The starting design is a nanobody that sits against a bacterial ubiquitin-like domain-containing protein, with aromatic CDR1 side chains lying between a target helix and strand, and arginines from CDR2 and CDR3 meeting acidic residues nearby. All structures and binding outcomes here are computed, and none has been measured.

Target sequence: MADKNVTLVLPSGGTRNAEVPDDVPVKELMPELATTLELPTAGPDGRPVSYRMDSKALGRELQEDETLESAGVPEDDRLMLTADITAG

Starting nanobody: QVQLQESGGGLVQPGGSLRLSCAASGFFLYFYAMSWVRQAPGEGREWVSSIPERDSPTYYADSVKGRFTIARDNVKNTLYLLMDSLKSDDTAVYYCARASRKSGEYESWGQGTQVTVSS

Computed backbone of the complex, before any changes:
């Protein structure tokens, strides 16, 4: 349907209010958010950094194939973005 | 909230060039179809160019084909209109607009930037 107004909580702890599409899977959404938010996309070893997205309202991590709509993320939720540090 | 801020307009001689910018805040340009629309004094709004969500192709009004280029920069979250070979007929206020992901109708507009091509 539409977009969700959310608060993105960055790894730095900073926040950014944004409207994001609610019908794009997290795996497609996160790379573009990371690009515009200027988050690191490669780790110290040169491997890609992946990010997890946790919904405060739902109390859980969103799965990579979920969309905000399919997960049931409500308007004005806080979405925590955290680097998924590899178990390397 | 969602805001669009145009800049880069000005006075230019015929045959000249300008680059217009549209800085977006409150959303991510990559996921939206974006357009440039212009309005000359006393006229209705005229569609100029569009870029679809995620990727190409780009689209242009016949009156600007070959002279104008639309582009976006996802790092800067900014839309551009590169204008070459400007003519007096290009004199207008240029607006950027975000299309609805559902309906395709324009739902957010910038304040516009004036382009004046002196004869």
């Amino acid at each position: 349907m539409a977009d969700k107004n959310v608060t993105l909580v960055l790894p730095s702890g900073g926040t950014r209010n944004a409207e994001v599409p609610d019908d794009v899977p997290v795996k497609e959404l996160m790379p573009e958010l990371a690009t515009t938010l200027e988050l690191p996309t490669a780790g110290p070893d040169g491997r890609p950094v992946s990010y997890r997205m946790d919904s405060k309202a739902l109390g859980r991590e969103l799965q990579e194939d979920e969309t905000l709509e399919s997960a049931g993320v409500p308007e004005d939720d806080r979405l925590m973005l955290t680097a998924d540090i590899t178990a390397g | 909230q969602v805001q669009l801020q145009e800049s880069g307009g000005g006075l230019v001689q015929p045959g000249g060039s300008l680059r217009l910018s549209c800085a977006a805040s409150g959303f991510f340009l990559y996921f939206y179809a974006m357009s440039w629309v212009r309005q000359a004094p006393g006229e209705g709004r005229e569609w100029v160019s569009s870029i679809p969500e995620r990727d190409s192709p780009t689209y242009y009004a016949d009156s600007v084909k070959g002279r104008f280029t639309i582009a976006r920069d996802n790092v800067k979250n900014t839309l551009y209109l590169l204008m070459d070979s400007l003519k007096s007929d290009d004199t207008a206020v240029y607006y950027c607009a975000r299309a609805s992901r559902k309906s395709g109708e324009y739902e957010s507009w910038g304040q516009g930037t004036q382009v004046t091509v002196s004869s």

Numbering is sequential along each chain and follows no antibody scheme. Every substitution is in the binder, and each trial builds on the running best, which changes only when a variant is predicted to beat it.

The first trial combines F31N, R54S and K102V. Binder Phe31 rests on target Pro21, Val24, Leu29 and Glu32, Arg54 pairs with target Glu28, and Lys102 touches target Met1. Is predicted binding stronger or weaker?

Far weaker. The variant cannot be placed reliably on the target. Losing both an aromatic contact and a salt bridge is a plausible cause, though the effects cannot be separated.

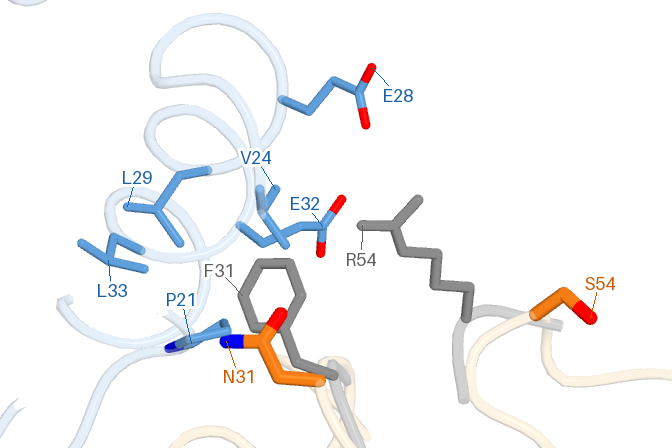
F31N and R54S laid onto the earlier pose near target Pro21, Val24, Glu28 and Leu29, with old side chains gray, new ones orange and target residues blue. Only one of the repeated predictions is pictured each time, with dashes for its possible hydrogen bonds; the text goes by what most predictions agree on, which may be fewer bonds.

Binder Phe27 only grazes target Glu19. Is F27N predicted to weaken binding?

Yes, it is. Asn27 keeps that faint contact, but binder Arg101 loses its salt bridge to target Asp3, so the ring may help position the loops.

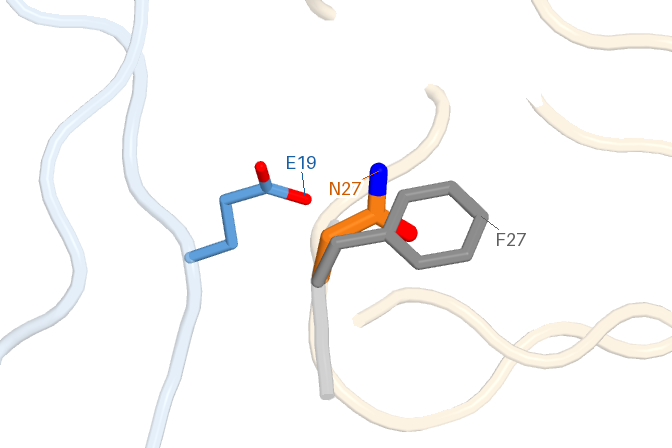
F27N beside target Glu19.

Binder Phe28 nestles among target Leu8, Ala18, Val20, Leu33, Thr36 and Leu37. Should we expect F28R to bind worse than the running best?

Yes, worse, with no dependable binding position. This largely nonpolar pocket probably cannot compensate for burying a charge.

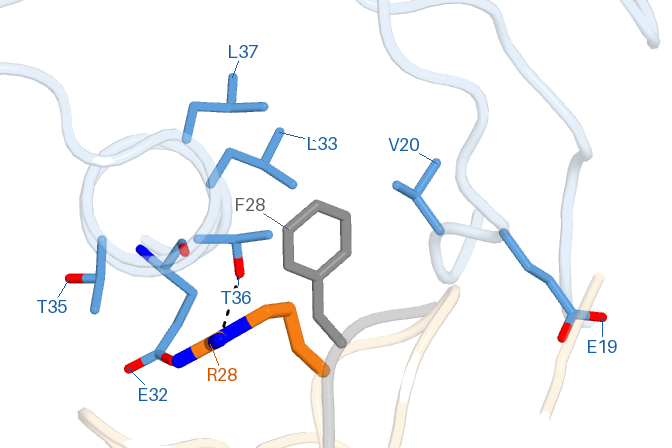
F28R near target Val20, Leu33, Thr36 and Leu37.

Next come Y30F, F31L and R101E. Binder Tyr30 leans on target Glu32, Phe31 covers the patch around target Val24, and Arg101 pairs with target Asp3 and Asp23 while touching Pro21. Does modelled binding become stronger or weaker?

Much weaker, and the new contacts are uncertain. Glutamate facing two aspartates would likely be repelled, although the CDR1 substitutions may contribute.

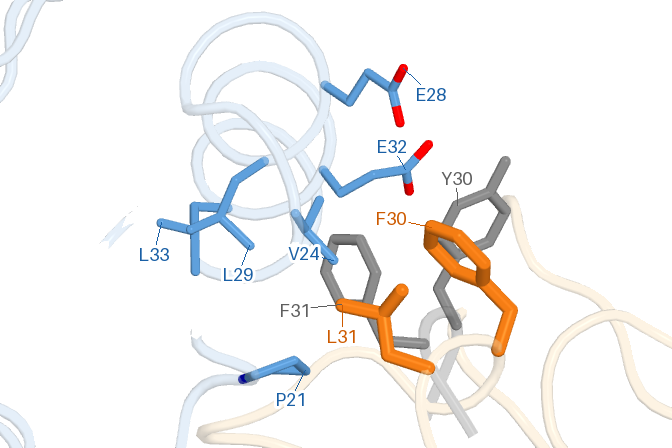
F31L and Y30F near target Pro21, Val24, Leu29 and Glu32.

Binder Arg98 forms salt bridges with target Asp3 and Glu19. Does R98N weaken predicted binding?

Yes, it does. Asn98 makes no lasting contact, presumably because the short, neutral amide offers neither arginine's reach nor its charge.

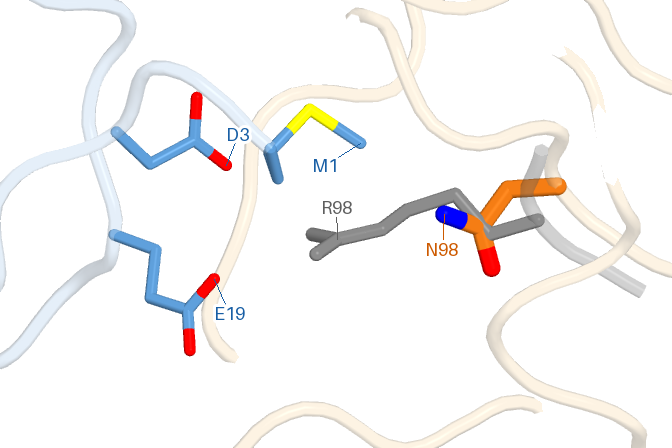
R98N with target Met1, Asp3 and Glu19.

The binder's own Leu29, in CDR1, has no persistent contact with the target. Is L29I expected to bind worse than the running best?

No, it is predicted to bind better, and L29I is carried forward. Ile29 also stays off the target, so contacts do not explain the gain. Its branching near the backbone might steady the loop.

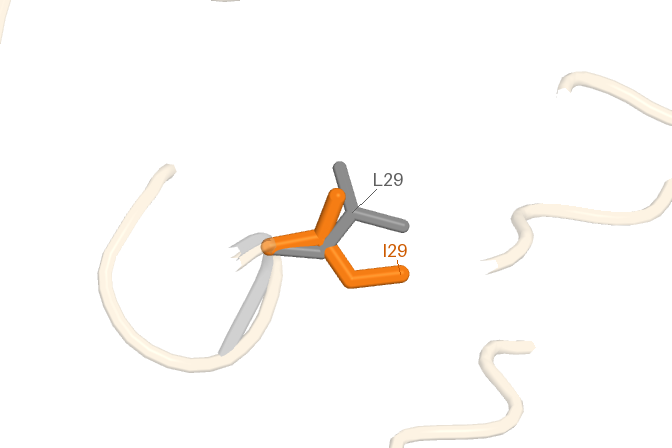
L29I, with no target residue close enough to draw.

Consider G26I, F28V and Y32N. Binder Gly26 makes a backbone-to-backbone hydrogen bond with target Glu19, Phe28 fills the nonpolar pocket, and Tyr32 hydrogen-bonds to target Asp3. Which word fits the predicted binding, stronger or weaker?

Weaker, by a wide margin, and no clear binding arrangement emerges. Valine may underfill the pocket, while the other substitutions could disturb the hydrogen bonds.

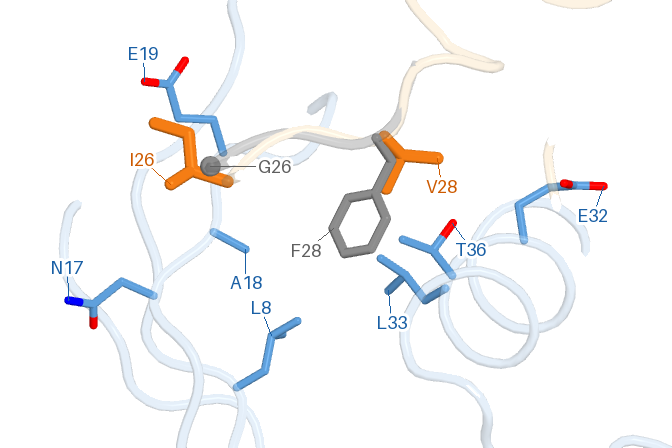
F28V and G26I near target Leu8, Ala18, Glu19 and Leu33.

Binder Phe27 brushes target Glu19, while Tyr30 and Phe31 lie against the target helix at Glu32. Do F27S, Y30A and F31V together weaken computed binding?

Yes, severely. The variant's placement is uncertain. Removing three rings at once probably strips away much of the CDR1 packing surface.

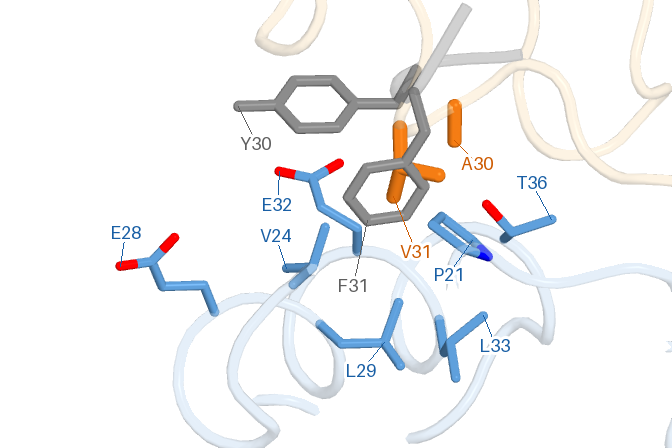
F31V and Y30A near target Pro21, Val24, Leu29 and Glu32.

Binder Arg54, Arg98 and Arg101 now pair with target Glu28, Glu19 and Asp23, respectively. Should R54N, R98N and R101Y give worse predicted binding than the running best?

Yes, far worse, leaving no trustworthy model of the complex. Losing three positive charges against an acidic surface is the likely reason, consistent with R98N alone.

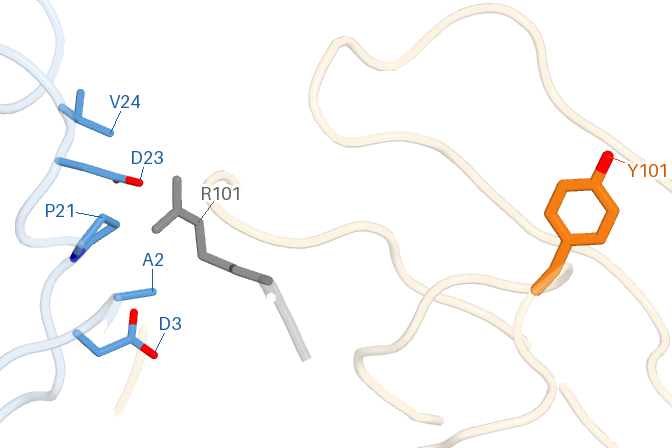
R101Y laid onto the earlier pose near target Ala2, Asp3, Pro21 and Asp23.

G26Y, F27K and R101N alter two binder residues beside target Glu19, plus the arginine that engages target Asp23 and the backbone of Ala2. Is binding expected to be stronger or weaker?

Far weaker, with no reliable contacts to inspect. Tyrosine may not suit a backbone shape that glycine allows, and asparagine cannot make the salt bridge, but no single cause is isolated.

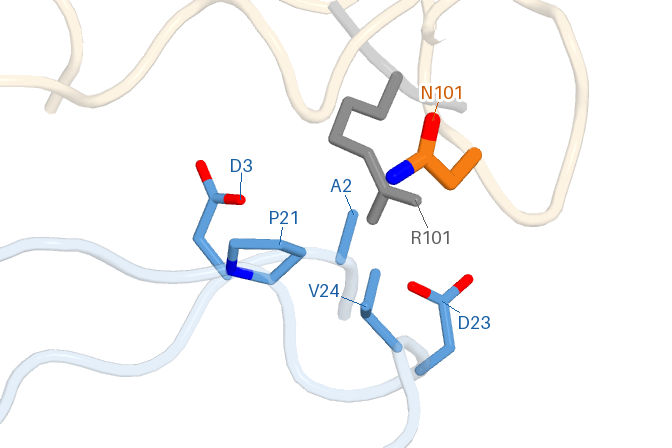
R101N near target Ala2, Asp3, Pro21 and Asp23.

Binder Ala33, Glu53 and Glu105 make no sustained contact with the target. Are A33R, E53D and E105P predicted to weaken binding?

No, modelled binding looks about the same, and the substitutions are not kept. The new residues also stay clear of the target, which may be why they are tolerated.

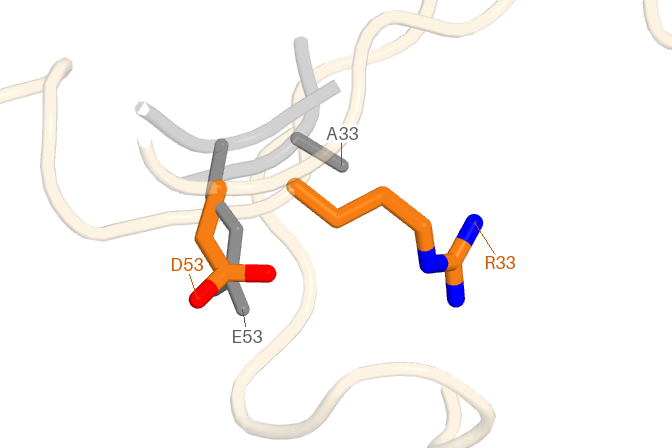
A33R and E53D, with no target residue near enough to show.

Binder Tyr30 rests on target Glu32, Arg54 touches target Val24 and pairs with Glu28, and Lys102 just reaches target Met1. Would Y30F, R54M and K102R be expected to bind worse than the running best?

No, the prediction improves, and all three are carried forward. Phe30 keeps the contact with target Glu32, Met54 retains target Val24 without the salt bridge, and Arg102 lies more fully against target Met1. The hydroxyl and that salt bridge seem dispensable here, though the gain belongs to the set.

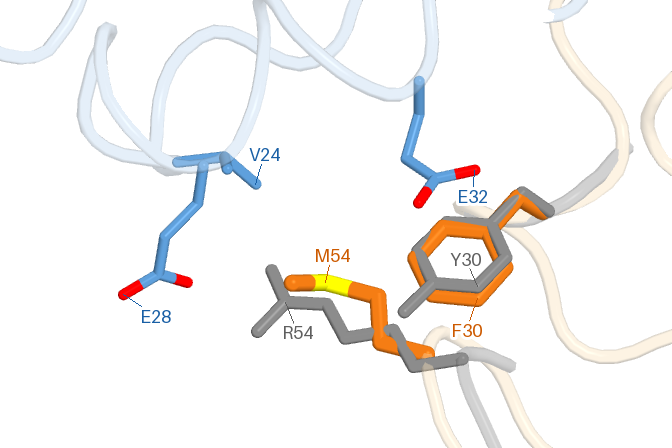
R54M and Y30F with target Val24, Glu28 and Glu32.

E53D, S56G and Y106L change CDR2 and CDR3 residues that have no regular contact with the target. Stronger or weaker predicted binding?

Stronger, and this variant becomes the running best. None of the new residues engages the target, so contacts offer no explanation. An effect on loop shape is possible.

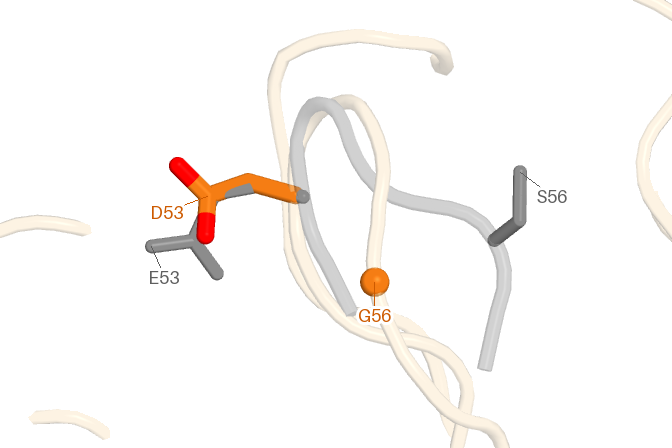
E53D and S56G, with no target residue within drawing range.

Binder Phe27 and Met54 now lightly touch target Glu19 and Glu28, respectively, and Phe30 lies on target Glu32. Do F27S, F30K and M54R weaken modelled binding?

Yes, greatly. Ser27 and Lys30 keep the same neighbours, but Arg54 does not recover its salt bridge. Binder Val2 also loses target Glu19, and Phe31 loses target Leu33, suggesting that the interface shifts. Positive charge near acidic residues is apparently not enough.

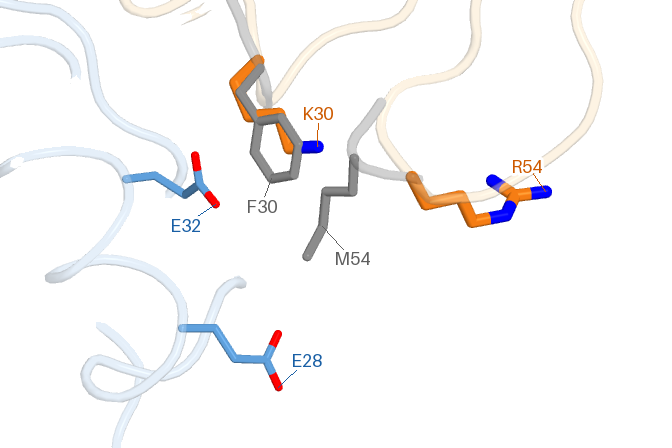
F30K and M54R with target Glu28 and Glu32.

Binder Pro57, in CDR2, has no stable target contact. Should we expect P57I to bind worse than the running best?

No, the prediction is about equal, and proline stays. Ile57 is likewise unengaged, so the proline ring seems to matter little here.

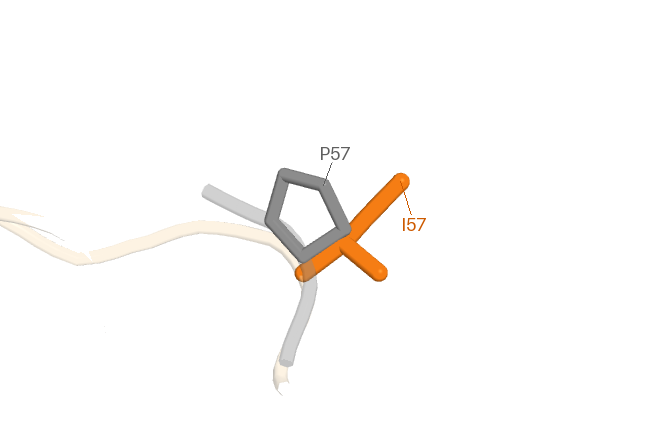
P57I, with no target residue close enough to appear.

F28Y adds a hydroxyl to the binder ring surrounded by target Leu8, Ala18, Val20, Leu33, Thr36 and Leu37. Is computed binding stronger or weaker?

Much weaker. Tyr28 touches the same residues, but binder Asn74 loses its hydrogen bond to target Glu32, and Asn77 loses contact with target Thr36. The hydroxyl probably fits poorly in the pocket and displaces the neighbouring framework.

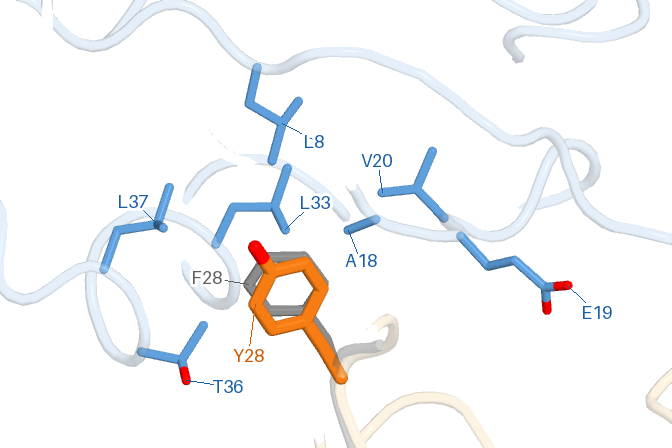
F28Y among target Leu8, Ala18, Val20, Leu33, Thr36 and Leu37.

Binder Tyr32 hydrogen-bonds to target Asp3. Is Y32R predicted to weaken binding?

Yes, it is, even though Arg32 forms salt bridges with target Asp3 and Glu19, and binder Arg101 gains one with Asp3. These contacts do not explain the decline. The new pairs may fail to repay the cost of shedding water and crowding arginines together.

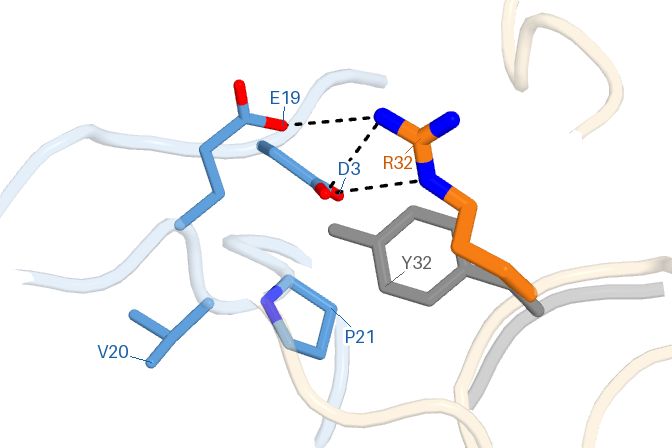
Y32R with target Asp3, Glu19, Val20 and Pro21.

Binder Phe27 skims target Glu19, Tyr32 bonds to target Asp3, and Arg98 pairs with target Glu19. Should F27N, Y32N and R98K give worse predicted binding than the running best?

Yes, far worse, and the variant has no well-defined place on the target. F27N was already unfavorable alone, and the shorter Asn32 and Lys98 may miss their partners despite lysine keeping the charge.

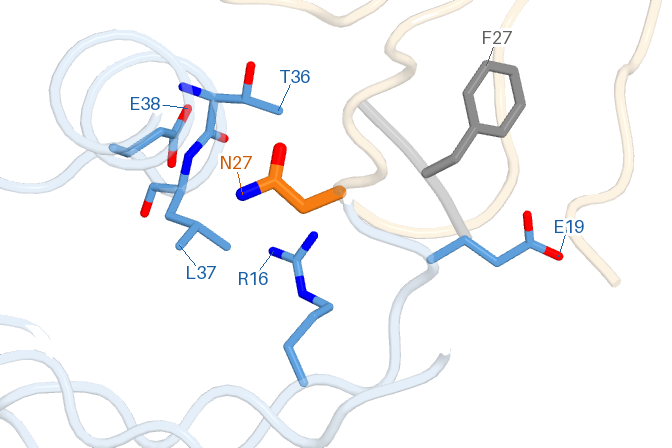
F27N laid onto the earlier pose near target Arg16, Glu19, Thr36, Leu37 and Glu38.

The best design overall carries L29I, Y30F, E53D, R54M, S56G, K102R and Y106L. It is predicted to bind far better than the start, with a confidently modelled interface.

Final nanobody: QVQLQESGGGLVQPGGSLRLSCAASGFFIFFYAMSWVRQAPGEGREWVSSIPDMDGPTYYADSVKGRFTIARDNVKNTLYLLMDSLKSDDTAVYYCARASRRSGELESWGQGTQVTVSS

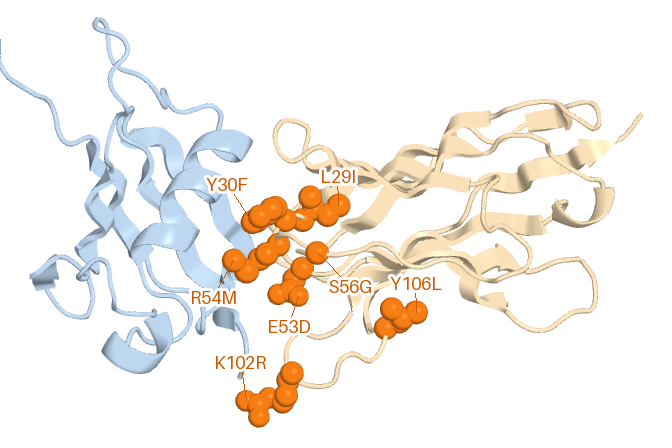
The whole final complex, with the target pale blue, the binder pale orange and side chains that differ from the start as orange spheres.

The predictions favor an aromatic CDR1 core: binder Phe28 in the target's nonpolar pocket, Phe30 against target Glu32, and Phe31 across target Pro21, Val24, Leu29, Glu32 and Leu33. Around it, they favor keeping the Gly26 backbone bond to target Glu19, Tyr32 bonded to target Asp3, and the long, positive Arg98 and Arg101 facing target Glu19 and Asp23. Support for positions 26, 30, 31 and 101 comes only from contacts and combined substitutions. The binder framework adds Val2 on target Glu19, and Asn74, Val75 and Asn77 along the target helix.

They also favor binder Phe27 and Ile29 despite little or no direct contact, while the salt bridge from position 54 appears unnecessary. They argue against a charge or hydroxyl at position 28, stripping rings from CDR1, removing the arginines at 98 and 101, and assuming that extra salt bridges will improve a design.